# Nanobody mutations at the FEI 2 interface

The target is LRR receptor-like serine/threonine-protein kinase FEI 2.

Target sequence: MSSLFGNFQWPLLQCILLLCTLAKEIRTLSPDGQALVNFRTAILSSDGVIQQWRPEDPDPCGWKGVKCDPKSKRVISLSLPGHKLSGSISPDIGKLDQLQFLALHDNNFYGTIPSDIGNCTYLGSLFLQGNYLSGLIPSELGNISELENLDLSSNSLSGSIPPSLGKLNKLVLL

Starting nanobody, numbered sequentially along the chain: DVQLQESGGGLVQAGGSLRLSCAASGSIDDIDIMGWWRQAPGKEREFVARIFNEGTTKLADSVKGRFTISIDSAENTLALQMNRLKPEDTAVYYCFAWARGRYWGQGTQVTVSS

Here is the predicted structure of the unmutated complex.
């Protein structure tokens, strides 16, 4: 305590270090951007479209296939059809809880449809057709009350359509 | 807000052709999908065709090989070319767009006589 009062230069150095720390934190990618970075890590190969995504950006709103709300800067649309995307659909897609449109059709996705998609309660359109998706259709799709358009055709899905989809009053299967 | 206006409906004999058009206006930069649905008398509205902004298409099985969907992005005009029409194709045809929600046109009547 007493040593801090004996030297004029140390308060200035402390302010400089604090400003450098604050500047570093200000450049952190948004939570939606981080969820999309994590989504990208589950993709093993592509035509290169997602290499345009730069994690040093402050938000993902200029990234190919990404559309944001202009006021909130939250991700409202992810559309990457026909890009030879191979890998799994990351559960982190569920962290995009303002998402209204998801199109990943006509790629090489495999594995299951993550139940975490049910966290995207504002999702109006879900297009996953023309992949190698397997397993059950998650009952959590029934949590997406705004869902109007759903296409899961031309995959390797198994089991019956979950009863929970019956409660979706706006749903029109494509 | 998106506005849709259909045209090109009418009466045609079985085996004939029609071309439907749909002009989009308003907040057209928000459009991710355009397409066509139809509703026959006493039936629920059913999917006919859709086209994504990047150009991929899907047609209902009942119209594959007979119908073609296209869009001119610069003019924001959607088209449905309908060939080899059948009496079962008789319906009101609705243009739709997805743009942060679904928008419908007023519909255009297509009648196919035997």

All structures and binding outcomes here come from computation, not measurement.

## CDR3 and the target's strands

What happens when the binder is mutated from Arg100 to Trp? In the starting design, the first incumbent, this CDR3 arginine forms a salt bridge with target Asp69 and lies against Ile76. Predicted affinity falls. The candidate cannot be placed reliably on the target, so its contacts are unknown, but the lost charge pair may go uncompensated in this setting.

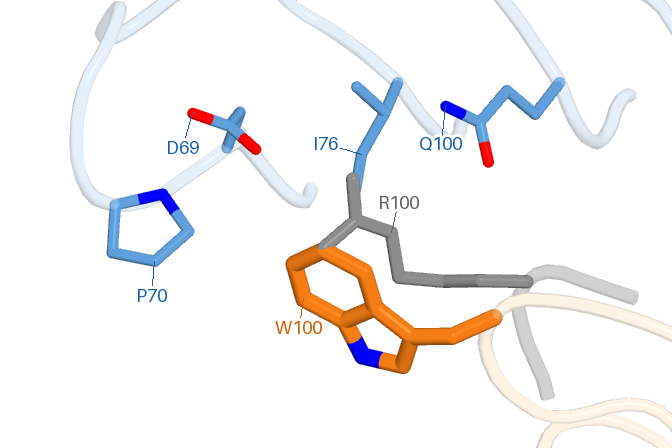
Arg100 to Trp is overlaid on the earlier pose near target Asp69 and Ile76, with the old side chain gray, the new one orange and target residues blue. Each close-up shows one of several predicted models, with close polar atoms joined by dashes; some don't hold up in repeat predictions, and the text doesn't count them.

How does Trp98 to Thr fare? This CDR3 tryptophan rests against target Phe101, Gly124 and Glu148. The mutation is predicted to be deleterious. No dependable pose emerges, though a small, branched threonine probably cannot cover the surface that an indole ring does.

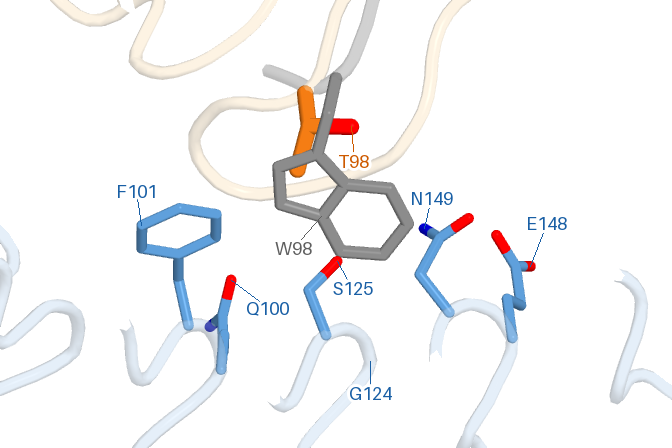
Trp98 to Thr is shown with target Phe101, Gly124 and Glu148.

What about Trp98 to Tyr, which puts a different aromatic group at that same contact? Predicted affinity is lower than the incumbent's. The binding geometry is uncertain, but the result suggests that aromatic character alone is insufficient and that the size or shape of the double ring matters.

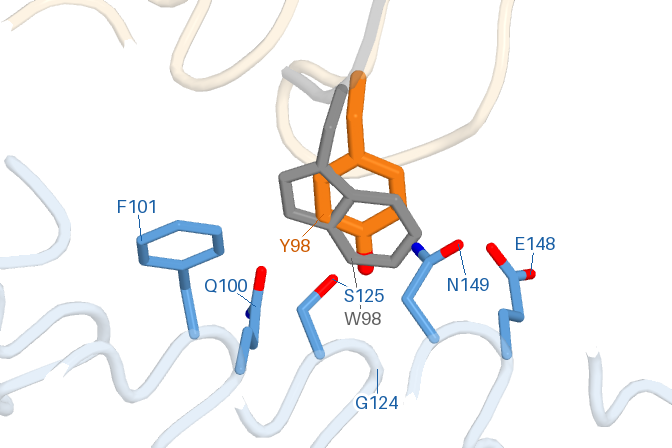
Trp98 to Tyr appears beside target Phe101, Ser125 and Glu148.

And if Trp98 to Asn replaces the ring facing target Phe101 with an amide? Predicted affinity decreases, and the starting design remains the incumbent. This candidate also lacks a trustworthy pose. A short polar side chain presumably gives up too much nonpolar contact.

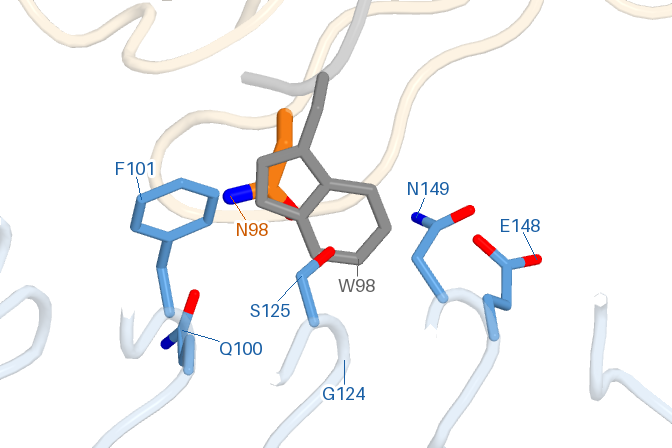
Trp98 to Asn is drawn with target Phe101, Gly124 and Glu148.

## The CDR loops at target Pro81, Phe101 and Ile76

What does Glu54 to Met do in the binder's CDR2, where the glutamate touches target Pro81? Predicted affinity falls sharply. Methionine might seem a natural partner for a proline ring, yet the model settles on no convincing complex. The glutamate's charged end may contribute more than this contact suggests.

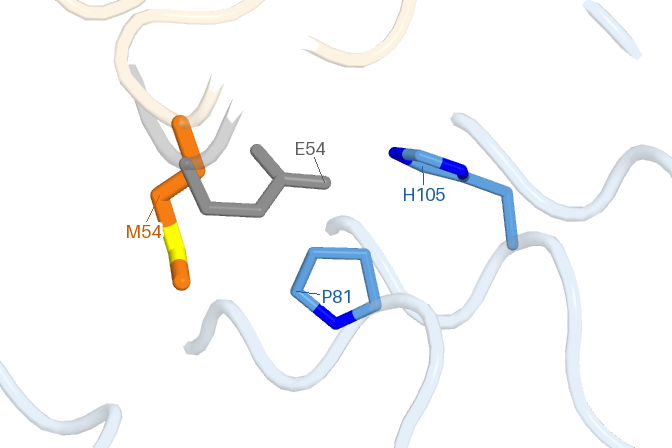
Glu54 to Met is shown near target Pro81 and His105.

How do Ile33 to Leu and Arg100 to Tyr perform together? The CDR1 isoleucine contacts target Phe101 and Phe127, while the arginine meets target Asp69 and Ile76. The pair is predicted to be neutral, so the incumbent stays. Leu33 touches both phenylalanines, and Tyr100 keeps the Ile76 contact without the salt bridge. Both mutations could be harmless, or a gain could offset a loss.

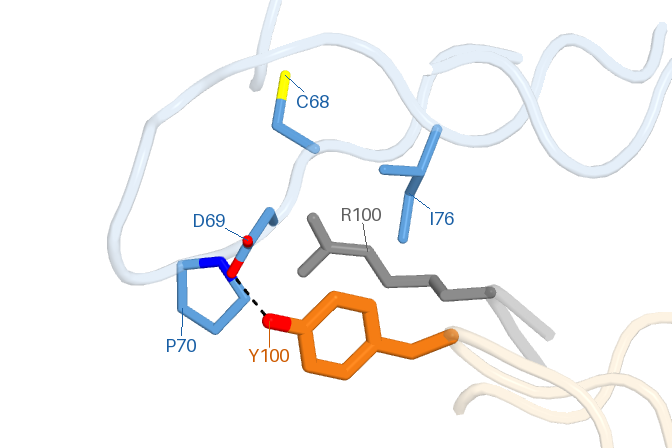
Arg100 to Tyr is shown near target Asp69 and Ile76, with the old binder overlaid on the new pose.

What follows from combining Ile31 to Phe with Arg100 to Trp? Ile31, in CDR1, has no persistent target contact, and Arg100 still engages target Asp69 and Ile76. Predicted affinity rises, and this candidate becomes the incumbent.

Trp100 now lies against target Lys67. Binder Asp32 gains a hydrogen bond to target Ser77, and Trp98 trades target Gly124 for Ile76 and Ser77. Binder Thr56 loses its packing with target His105, and Arg102 its hydrogen bond to target Asn149. Since Trp100 alone lowers predicted affinity, Phe31 appears to make the difference in this pairing. It has no steady contact either, so it may act indirectly by shaping the loops.

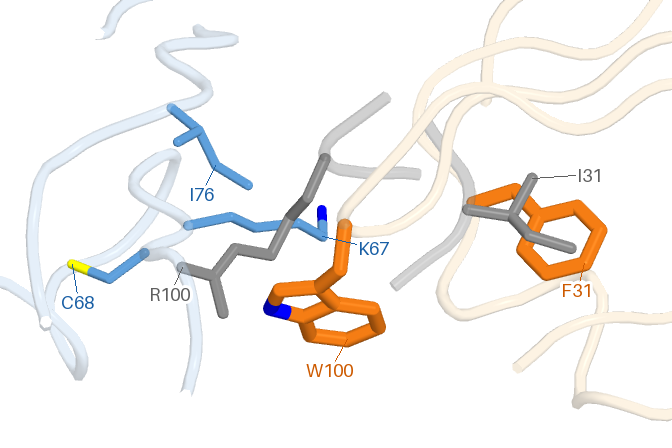
Arg100 to Trp and Ile31 to Phe are shown with target Lys67, Cys68 and Ile76, with the old binder overlaid on the new pose.

## CDR2 and the target's His105 loop

What is the effect of Thr56 to Lys? In the incumbent, this CDR2 threonine only grazes target His105 and Asp106. The mutation is predicted to be beneficial and is carried forward. Lys56 forms a salt bridge with Asp106, probably because its longer, positive side chain can reach the carboxylate. Binder Trp98 also shifts from target Ile76 and Ser77 to Gly124 and Ser125, hydrogen bonding with the latter, which may contribute.

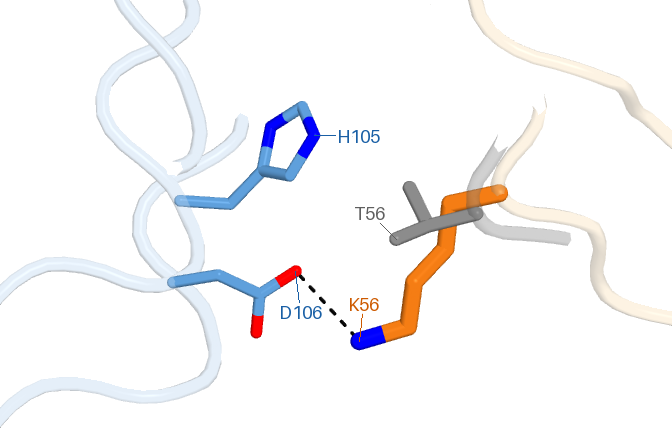
Thr56 to Lys appears with target His105 and Asp106.

How does the binder respond to Glu54 to Gln? The glutamate touches target Pro81 and hydrogen bonds to His105, but sits near the like charge of Asp106. Predicted affinity is much lower, and no reliable pose is found. Glutamine keeps nearly the same shape and should ease any repulsion, so this result, alongside that for methionine, points to a need for the carboxylate itself.

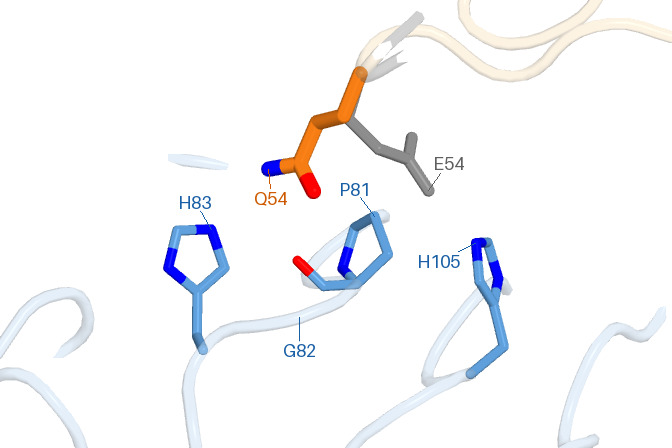
Glu54 to Gln is overlaid on the earlier pose near target Pro81, His83 and His105.

## The target's phenylalanine pair and Lys67

What does Ile33 to Leu do as a single mutation? The binder's isoleucine sits against target Phe101 and Phe127. Predicted affinity increases greatly, making this candidate the incumbent. Leucine touches the same rings, and binder Arg102 loses some packing against target Glu148, so the contacts do not explain the gain. Moving the side chain's branch point may improve the fit. Its earlier neutral pairing with Tyr100 could reflect an offsetting cost or different surroundings.

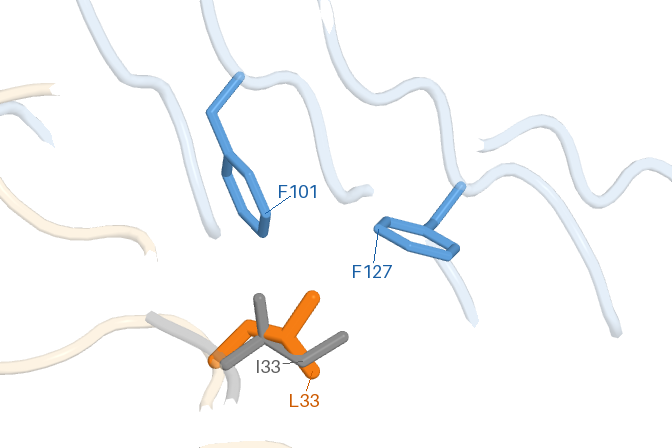
Ile33 to Leu is drawn with target Phe101 and Phe127.

Where do Asn53 to Lys and Trp100 to Tyr leave the binder? Asn53, in CDR2, makes no lasting target contact, while Trp100 leans on target Lys67. Predicted affinity is essentially unchanged, and neither mutation is kept. Lys53 finds no steady partner, Tyr100 retains the Lys67 contact, and framework Trp37 loses touch with target Val172. Either aromatic ring seems able to cover the lysine's hydrocarbon stem.

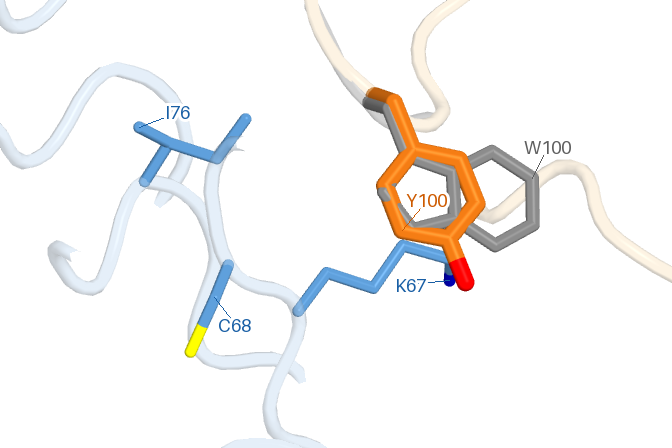
Trp100 to Tyr is shown beside target Lys67, Cys68 and Ile76.

What comes of Asp32 to Phe with Trp98 to Tyr? The CDR1 aspartate forms a salt bridge with target Lys67, hydrogen bonds to Ser77 and touches Phe101. The tryptophan spans target Gln100, Phe101, Gly124 and Ser125. Together the mutations are predicted to be deleterious.

Phe32 contacts target Gly65, Lys67, Ser77, Ser79 and Phe101, while Tyr98 keeps the tryptophan's partners and hydrogen bonds to Ser125 and Glu148. Binder Phe47 and Ala99 gain contacts too. These additions apparently cannot repay the loss of the aspartate's polar bonds, the indole, or both.

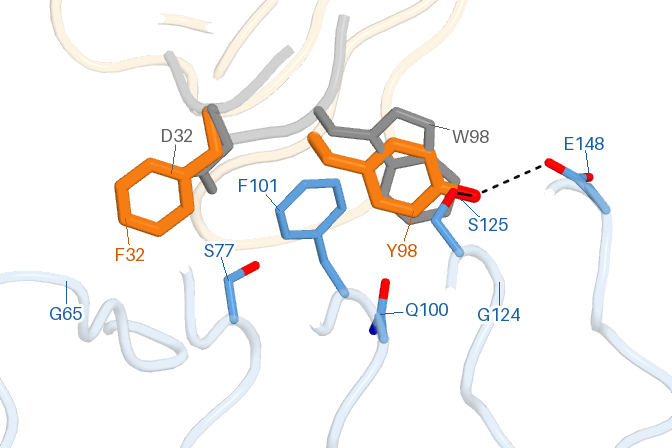
Trp98 to Tyr and Asp32 to Phe appear with target Gly65, Ser77, Phe101, Ser125 and Glu148.

## The CDR3 and CDR2 flanks

How does Trp98 to Tyr fare alongside Arg102 to Gln? Trp98 covers the patch around target Phe101, and Arg102, also in CDR3, forms a salt bridge with target Glu148. Predicted affinity decreases steeply. Tyr98 touches target Ser77, Gln100 and Phe101, hydrogen bonding to Gln100 and the Ile76 backbone, while Gln102 holds Glu148 by a hydrogen bond. Losing the charge pair may compound the cost of the smaller ring.

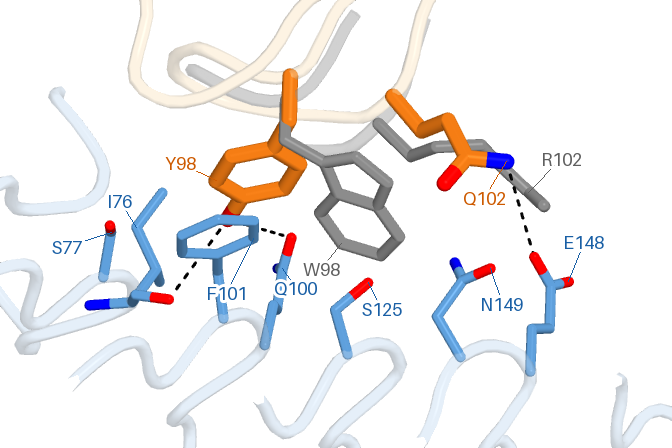
Trp98 to Tyr and Arg102 to Gln are shown with target Ile76, Gln100, Phe101 and Glu148.

What if Asp30 to Met accompanies Glu54 to Ser? Binder Asp30 hydrogen bonds through its backbone to target Lys67, and Glu54 engages target Pro81 and His105. The combination is predicted to be strongly deleterious. Met30 preserves the backbone bond, but Ser54 has no stable contact. Binder Asp32 loses its bond to target Ser77, although Phe47 and Arg102 gain some packing. The other results at position 54 make serine the likelier cause, but this pair does not isolate it.

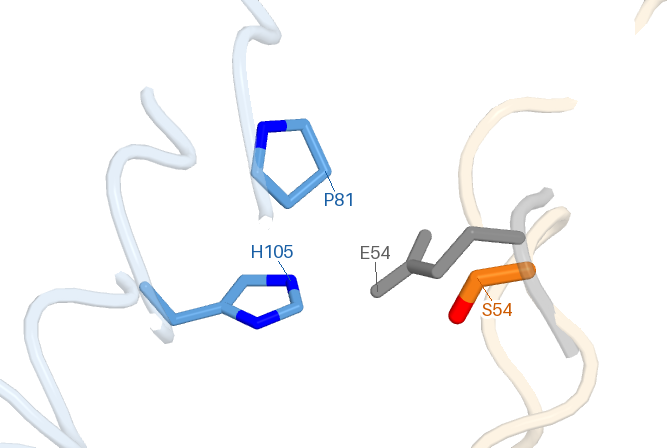
Glu54 to Ser is drawn near target Pro81 and His105.

What results from Gly101 to Asp with Arg102 to Ser? The CDR3 glycine only brushes target Ile76 and Gln100, while the arginine pairs with target Glu148. Predicted affinity is far lower. Neither new residue holds a target contact. Binder Trp98 slips from target Gly124 and Ser125 toward Ser77, and Trp37 loses target Val172. Both the missing salt bridge and the loss of glycine's flexibility are plausible causes.

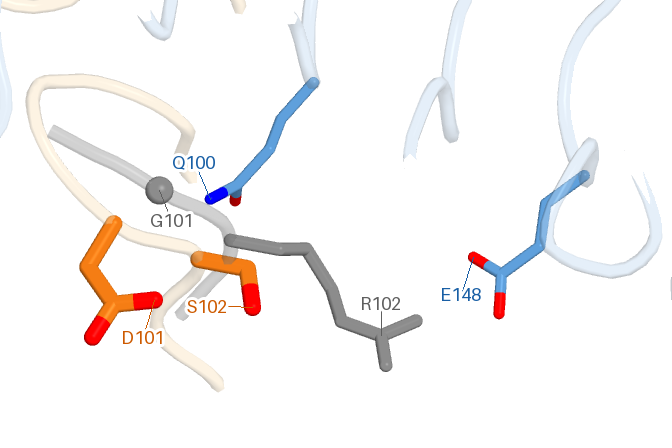
Arg102 to Ser and Gly101 to Asp appear with target Gln100 and Glu148.

How does Ala99 to Asp affect the binder? This CDR3 alanine has only faint contact with target Lys67 and Ser77. Predicted affinity falls by a wide margin. Asp99 skims target Lys67 and Phe101 without forming a salt bridge. Binder Trp100 gains target Ile76 and Arg102 pairs with target Glu146, but Trp98 loses target Gln100. An unpaired carboxylate may be costly to pull out of water here.

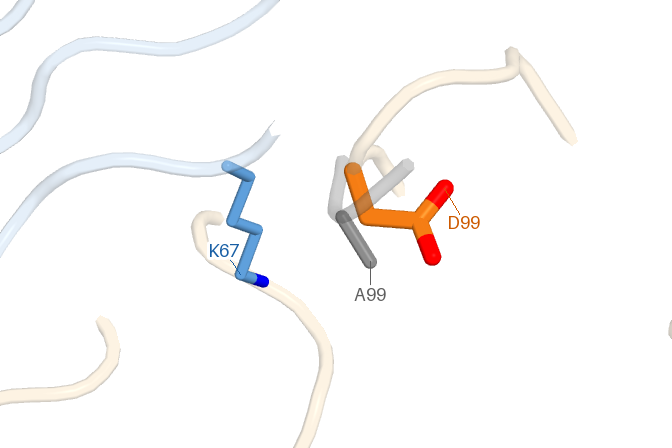
Ala99 to Asp is shown beside target Lys67.

What do Phe52 to Tyr and Ala99 to Tyr do together? The CDR2 phenylalanine nestles against target His105 and Phe127, and the alanine lies at the edge of contact with target Lys67 and Ser77. Predicted affinity decreases greatly, so the incumbent stands. With no credible pose, the cause remains open: the added hydroxyl at position 52, crowding at position 99, or both.

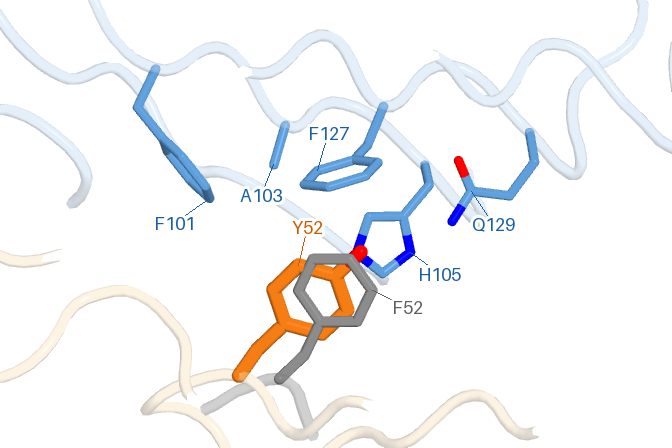
Phe52 to Tyr is drawn with target Phe101, His105, Phe127 and Gln129.

## The whole interface

The best design carries Ile31 to Phe, Ile33 to Leu, Thr56 to Lys and Arg100 to Trp. Its predicted affinity is far higher than the starting design's, and its interface is modelled with confidence.

Final sequence: DVQLQESGGGLVQAGGSLRLSCAASGSIDDFDLMGWWRQAPGKEREFVARIFNEGKTKLADSVKGRFTISIDSAENTLALQMNRLKPEDTAVYYCFAWAWGRYWGQGTQVTVSS

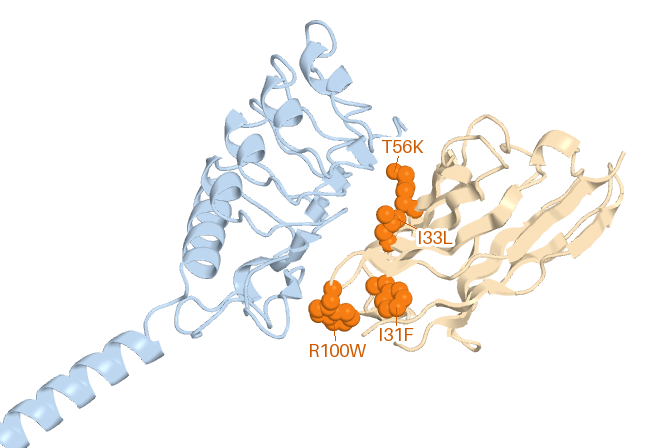
The final complex shows the target in pale blue and the binder in pale orange, with side chains that differ from the start as orange spheres.

The predictions favor a nonpolar center over target Phe101 and Phe127, built from binder Leu33, Phe52 and the broad ring of Trp98. Framework Trp37 and Phe47 extend this surface to target Val172 and Leu174. An aromatic residue at binder position 100 suits target Lys67 when Phe31 is present.

Around that center, they favor complementary charges: binder Asp32 with target Lys67, Lys56 with target Asp106, Arg50 and Lys58 with target Asp151, and Arg102 with target Glu148. They also favor keeping binder Glu54 beside target Pro81 and His105, despite the nearby negative charge.

The predictions argue against smaller side chains at binder position 98, uncharged replacements at 54 and aspartate at 99. Replacing Asp32, Phe52, Gly101 or Arg102, or putting tyrosine at 99, also looks unfavorable, though that evidence comes only from paired mutations.